The starting design was a 73-residue helical minibinder, and its target was a cupin type-2 domain-containing protein.

Target: MVKKASGDGYIQAMDGIGRKTLVYGMNTMMTEFRLKKGKTLPAHKHPQEQTGYLVSGHIILTIDGEPYDMKPGDSWSIPGNVEHGAAILEDSVAVEVFSPAREDYKPQA

Starting binder: ESEEERRRRRARRRAARFRRIVERRAREQGKEEDDEFFERVDDLFDDMERAGTAAEARQATERLFELLLRLLQ

The binder lay against the target's strands using helices 1 and 3. On helix 1, R14 and R17 paired with target E66, R24 with D69 and R25 with E90, while F18 and I21 covered P67. On helix 3, F65 rested on target T40, T62, A86 and A87, and R58 paired with E83. Every structure and binding outcome here was computed, and nothing was measured.

## Candidate 1: positions 24 and 69

With R to Y at position 24 and L to F at position 69, predicted binding was weaker. Tyrosine could not replace R24's salt bridge to target D69, and phenylalanine may have been too bulky against target G38. No reliable pose emerged to test either explanation.

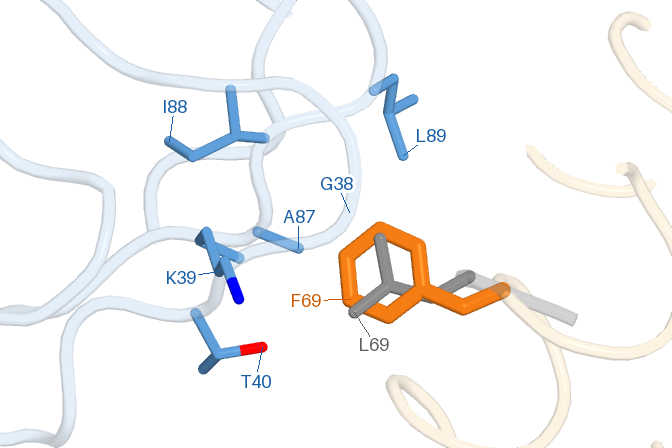
L to F at position 69 near target G38 and A87, with the old side chain gray, the new one orange and target residues blue. The close-ups each come from a single predicted structure, whose polar contacts are dashed; only those that persist from model to model count as bonds in the text.

## Candidate 2: positions 65 and 69

F to L at position 65 and L to I at position 69 left predicted affinity about the same. L65 kept target T62 and A87 but traded T40 and A86 for I60, while I69 touched G38 and A87. Staying hydrophobic may have been enough.

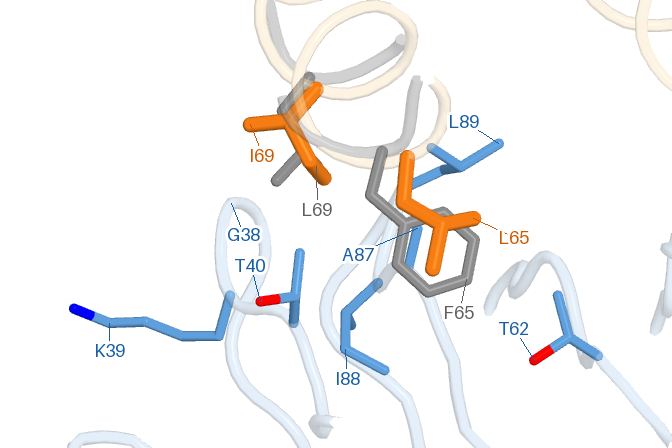
F to L at position 65 and L to I at position 69, near target G38, T62 and A87.

## Candidate 3: positions 12 and 69

R to K at position 12, with L to I at position 69, made little difference to predicted binding. Neither residue at position 12 of helix 1 held a steady target contact, and isoleucine sat on target G38 as leucine had.

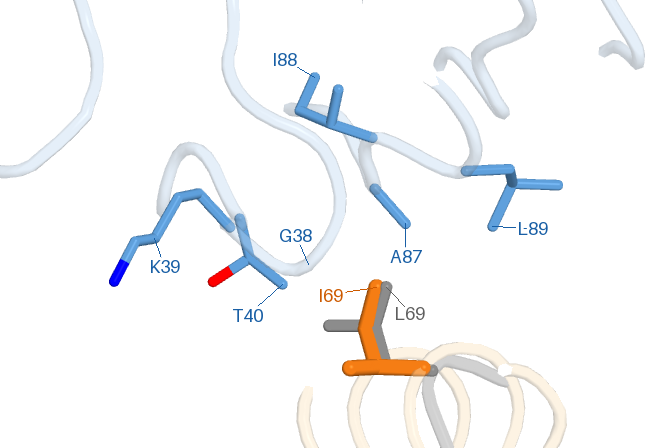
L to I at position 69 beside target G38 and T40.

## Candidate 4: positions 17 and 65

The calculation disfavored R to K at position 17 combined with F to S at position 65. R17 had engaged target E66, P67 and Y68, and serine removed the ring central to helix 3's packing. Either change could explain why the model found no convincing placement.

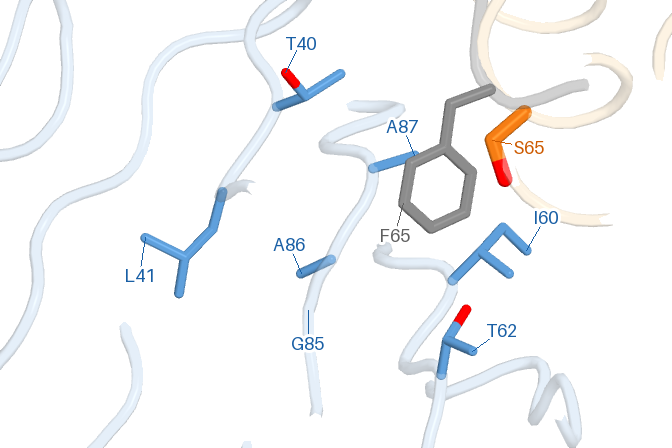
F to S at position 65 near target T40, T62 and A87.

## Candidate 5: positions 24 and 72

Predicted affinity increased with R to K at position 24 and L to A at position 72. Near the binder's C-terminus, A72 kept target L89 and replaced packing on K37 with a backbone hydrogen bond, perhaps because a smaller residue could approach more closely. K24, however, lost the salt bridge to target D69 and sat near the like-charged K71, so the contacts explained the gain only partly. Both substitutions entered the baseline.

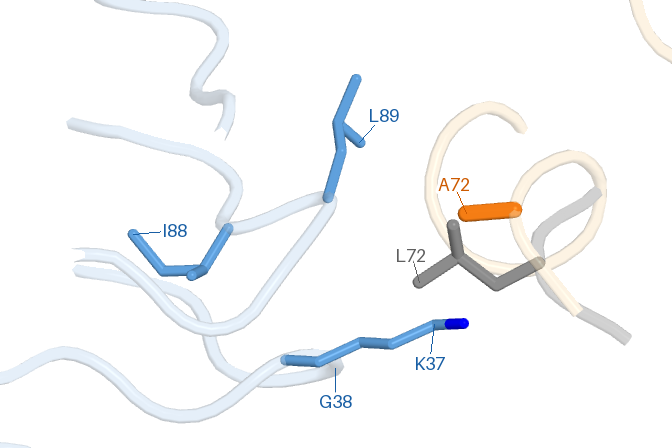
L to A at position 72 beside target K37 and L89.

## Candidate 6: positions 21 and 69

I to V at position 21 plus L to M at position 69 made the design less likely to bind, by the model. The shorter valine lost I21's packing on target P67, while methionine reached beyond G38 to T40 and A87. The pose shifted and binder R17 also lost P67, suggesting a loosened helix 1.

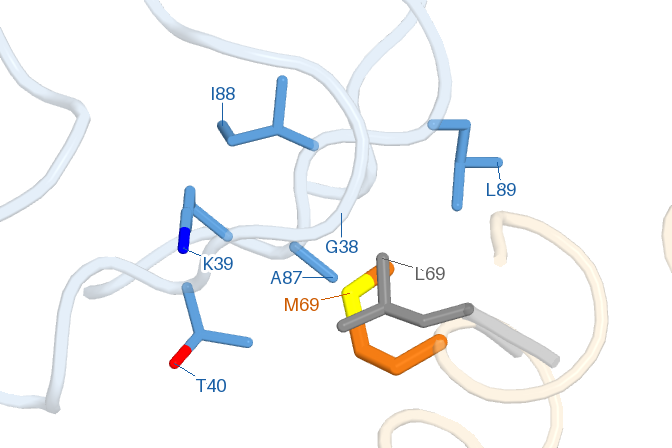
L to M at position 69 near target G38, T40 and A87.

## Candidate 7: positions 17 and 18

R to F at position 17 and F to L at position 18 made predicted binding much weaker. R17 had hydrogen-bonded to the backbone of target P67, which a phenylalanine side chain cannot do, and F18 had covered T62 and P67. The resulting pose was too uncertain to interpret.

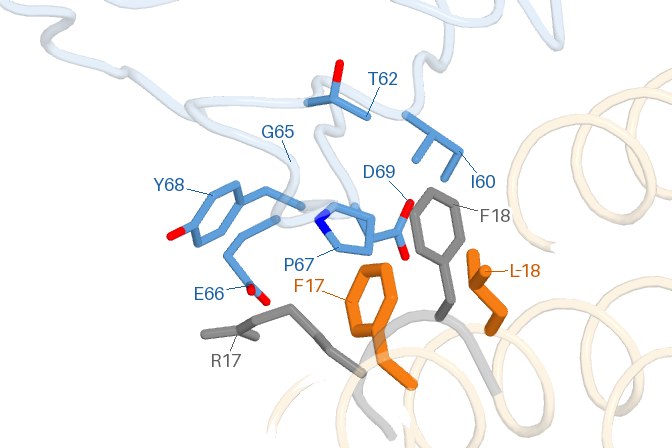
R to F at position 17 and F to L at position 18, near target T62, P67 and Y68.

## Candidate 8: positions 58 and 68

The calculation was indifferent to R to N at position 58 with L to V at position 68, both on helix 3. N58 kept target A43 and held E83 by a hydrogen bond instead of a salt bridge. V68 only grazed target I60, where leucine had packed. New contacts elsewhere, including binder R25 with target E90, may have compensated.

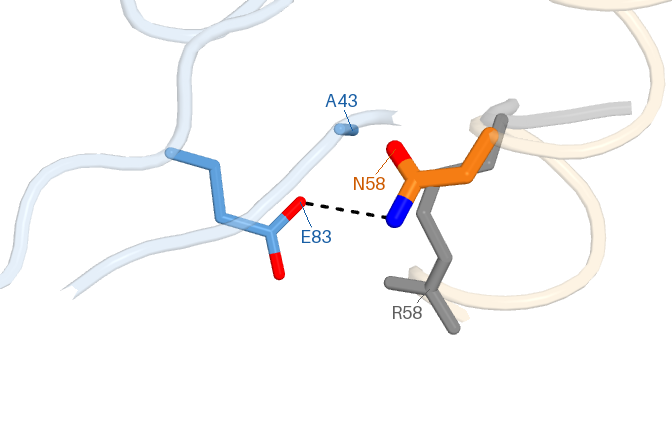
R to N at position 58 beside target A43 and E83.

## Candidate 9: positions 17 and 69

Predicted affinity decreased with R to I at position 17 and L to E at position 69. Isoleucine lacked R17's hydrogen-bonding group, and glutamate put a charge where leucine had covered target G38. Both were plausible costs, though no dependable pose was obtained.

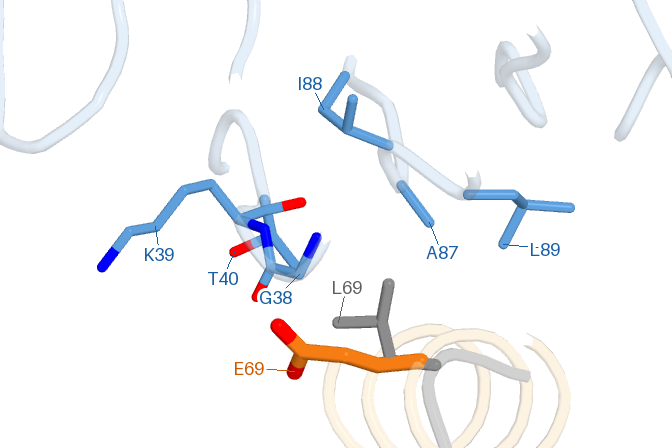
L to E at position 69, overlaid on the earlier design's pose near target G38 and A87.

## Candidate 10: positions 17 and 68

R to Y at position 17, together with L to I at position 68, was computed to be highly unfavorable. A rigid ring may have been a poor replacement for arginine along target P67 and Y68, and the branched isoleucine may have altered packing on I60. The model could not place this candidate with confidence.

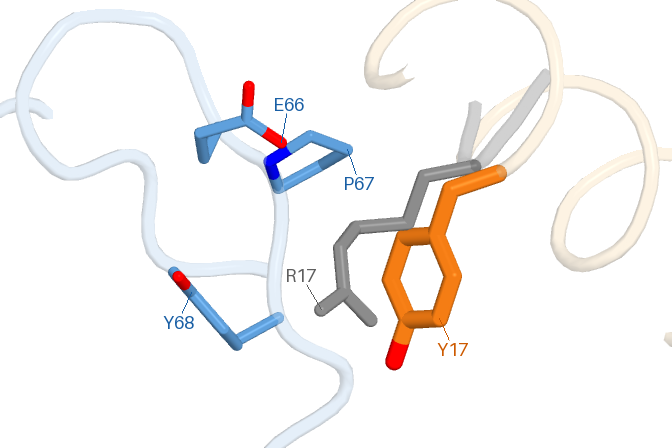
R to Y at position 17, overlaid on the earlier design's pose near target E66, P67 and Y68.

## Candidate 11: positions 18 and 25

With F to S at position 18 and R to V at position 25, predicted binding was much stronger. F18 had packed on target T62 and P67, whereas serine just brushed P67. V25 kept R25's contact with target L89 but gave up H58. Meanwhile, binder I21 gained target Y68, and binder E28 paired with K71, though close to the like-charged D69. Smaller side chains may have let helix 1 settle better, but neither substitution was tested alone. Both were carried into the baseline.

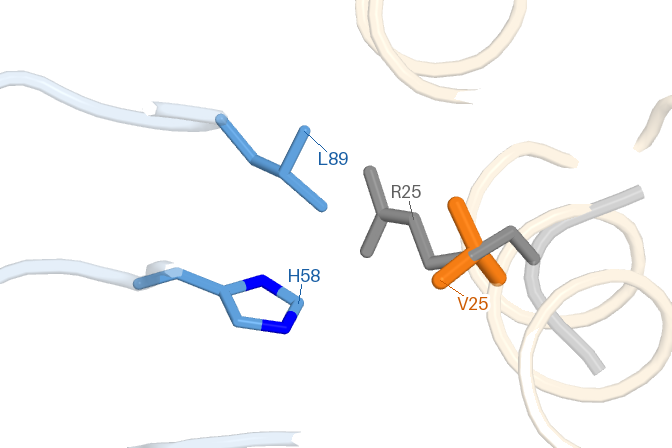
R to V at position 25 beside target H58 and L89.

## Candidate 12: positions 65 and 68

F to Y at position 65 and L to F at position 68 lowered predicted affinity. Y65 kept the ring's contacts and added hydrogen bonds to target T62 and the A86 backbone, while F68 stayed on I60. Yet binder R17 lost target P67, and I21 lost I60 and Y68, so extra bulk on helix 3 may have displaced helix 1.

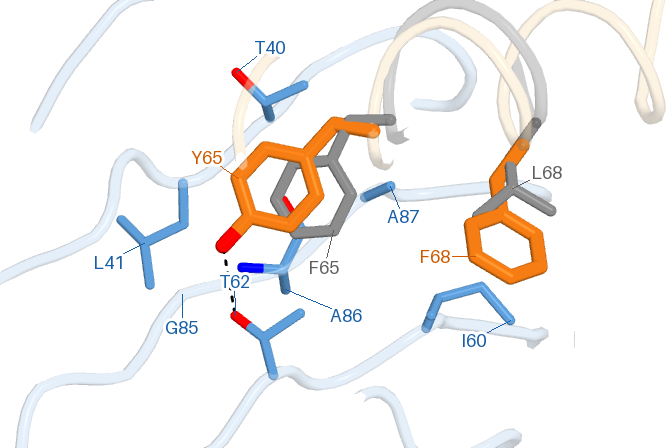
F to Y at position 65 and L to F at position 68, near target I60, T62 and A86.

## Candidate 13: positions 18 and 21

The calculation strongly disfavored S to P at position 18 with I to F at position 21. S18 had contributed little contact, but proline probably disrupted helix 1. Phenylalanine also enlarged a residue already fitted against target I60, P67, Y68 and D69. No trustworthy pose resulted.

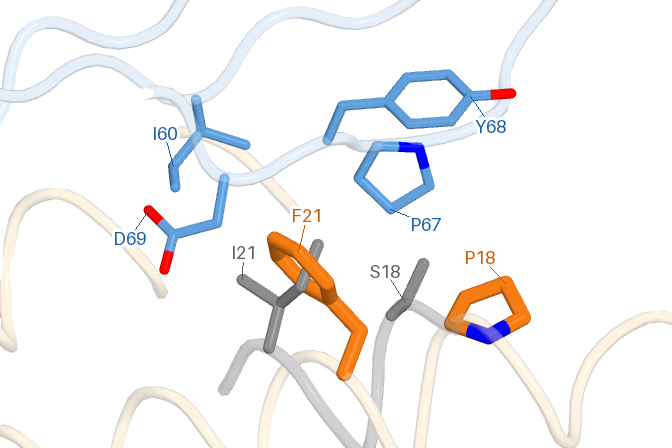
S to P at position 18 and I to F at position 21, near target I60, P67 and Y68.

## Candidate 14: positions 17 and 21

R to K at position 17 and I to F at position 21 left the design far less likely to bind, by the model. Lysine kept the salt bridge to target E66 but lost P67 and Y68, so charge alone seemed insufficient. F21 touched the same residues as isoleucine, yet binder V25 lost target L89 and A72 lost its bond to K37, possibly through crowding.

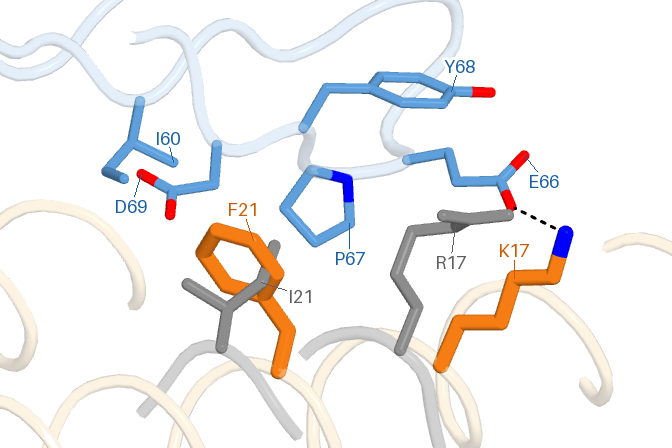
R to K at position 17 and I to F at position 21, near target E66, P67 and Y68.

## Candidate 15: positions 14 and 18

Predicted affinity fell sharply with R to T at position 14 and S to I at position 18. T14 hydrogen-bonded to target E66 but lost G65, and binder R13 lost its salt bridge to E66. I18 packed more fully on target P67, while binder R17 lost that residue and I21 lost I60. Filling the space at position 18 may have hindered its neighbors.

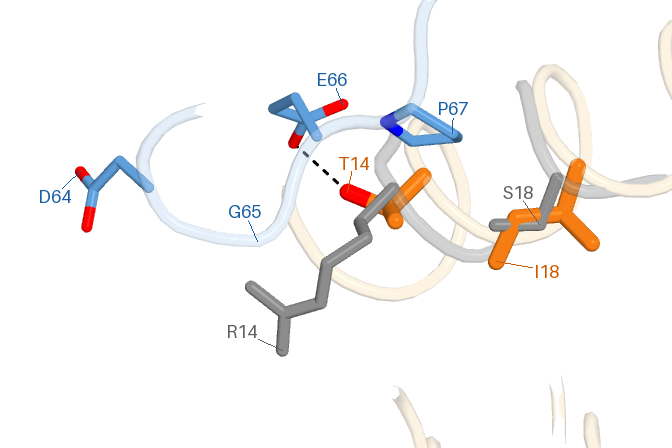
R to T at position 14 and S to I at position 18, near target G65, E66 and P67.

## Candidate 16: positions 25 and 65

V to N at position 25 with F to Y at position 65 was computed to be unfavorable. N25 exchanged packing on target L89 for a hydrogen bond to D69, which lost its salt bridge with binder K24. Y65 again bonded to target T62 and A86, and binder I21 again lost I60. The new polar contacts apparently did not repay these losses.

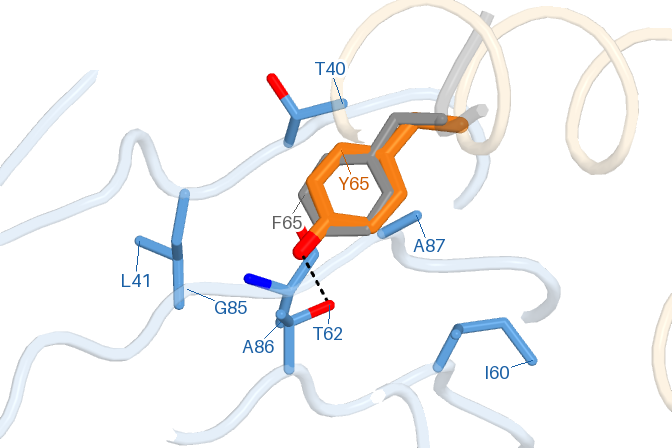
F to Y at position 65 near target T62, A86 and A87.

## Candidate 17: positions 17 and 68

R to W at position 17 and L to I at position 68 gave weaker predicted binding. Tryptophan packed on target E66 and P67 and bonded to the P67 backbone, but gave up the salt bridge and Y68. I68 kept target I60 and added L89, while binder A72 lost its bond to K37. The missing charge may have contributed.

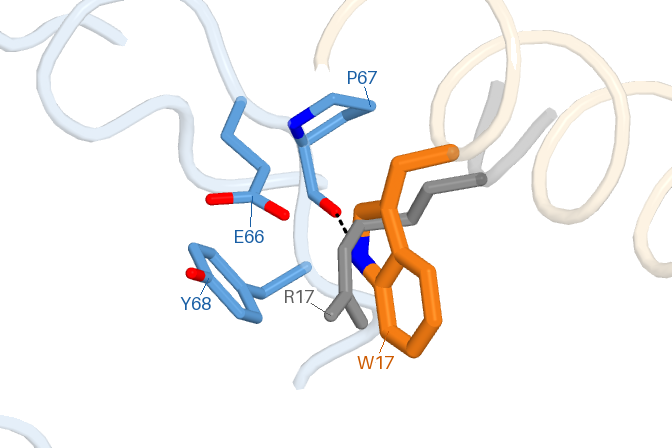
R to W at position 17 beside target E66, P67 and Y68.

## What the predictions favored

The best design was candidate 11, with predicted binding much stronger than the start. It carried S18, K24, V25 and A72.

Final binder: ESEEERRRRRARRRAARSRRIVEKVAREQGKEEDDEFFERVDDLFDDMERAGTAAEARQATERLFELLLRLAQ

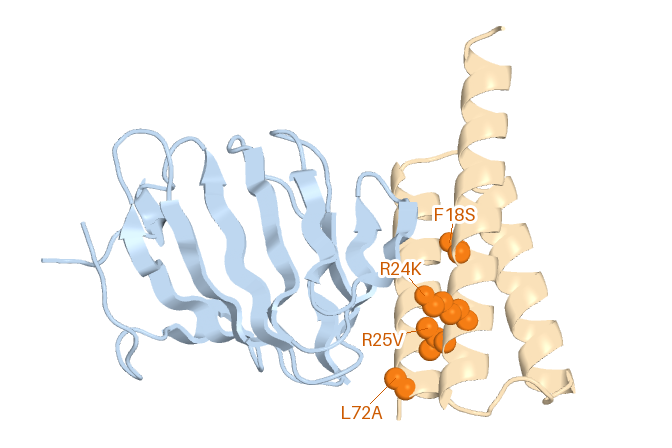
The final complex, with the target pale blue, the binder pale orange and side chains that differ from the start as orange spheres.

Because substitutions came in pairs, preferences at single positions remained inferences. On helix 1, the predictions favored arginines at 13, 14 and 17 around target E66. Every candidate that replaced R17 fared worse, suggesting that its charge and its packing on P67 and Y68 both mattered. They also favored isoleucine at 21 over target I60 and P67, a small serine at 18, and valine at 25 against L89, with K24 and E28 facing target D69 and K71.

On helix 3, the predictions favored a hydrophobic residue at 65, either phenylalanine or leucine, against target T62 and A87. Leucine suited position 68 against I60, leucine or isoleucine suited 69 against G38, and alanine suited 72 beside K37. Position 58 tolerated arginine or asparagine opposite target E83.

The changes to avoid, by these predictions, were proline within helix 1, rings at 21, serine or tyrosine at 65, and larger or charged residues at 69. Added hydrogen bonds did not rescue candidates in which helix 1 lost its packing on target I60, P67 or Y68.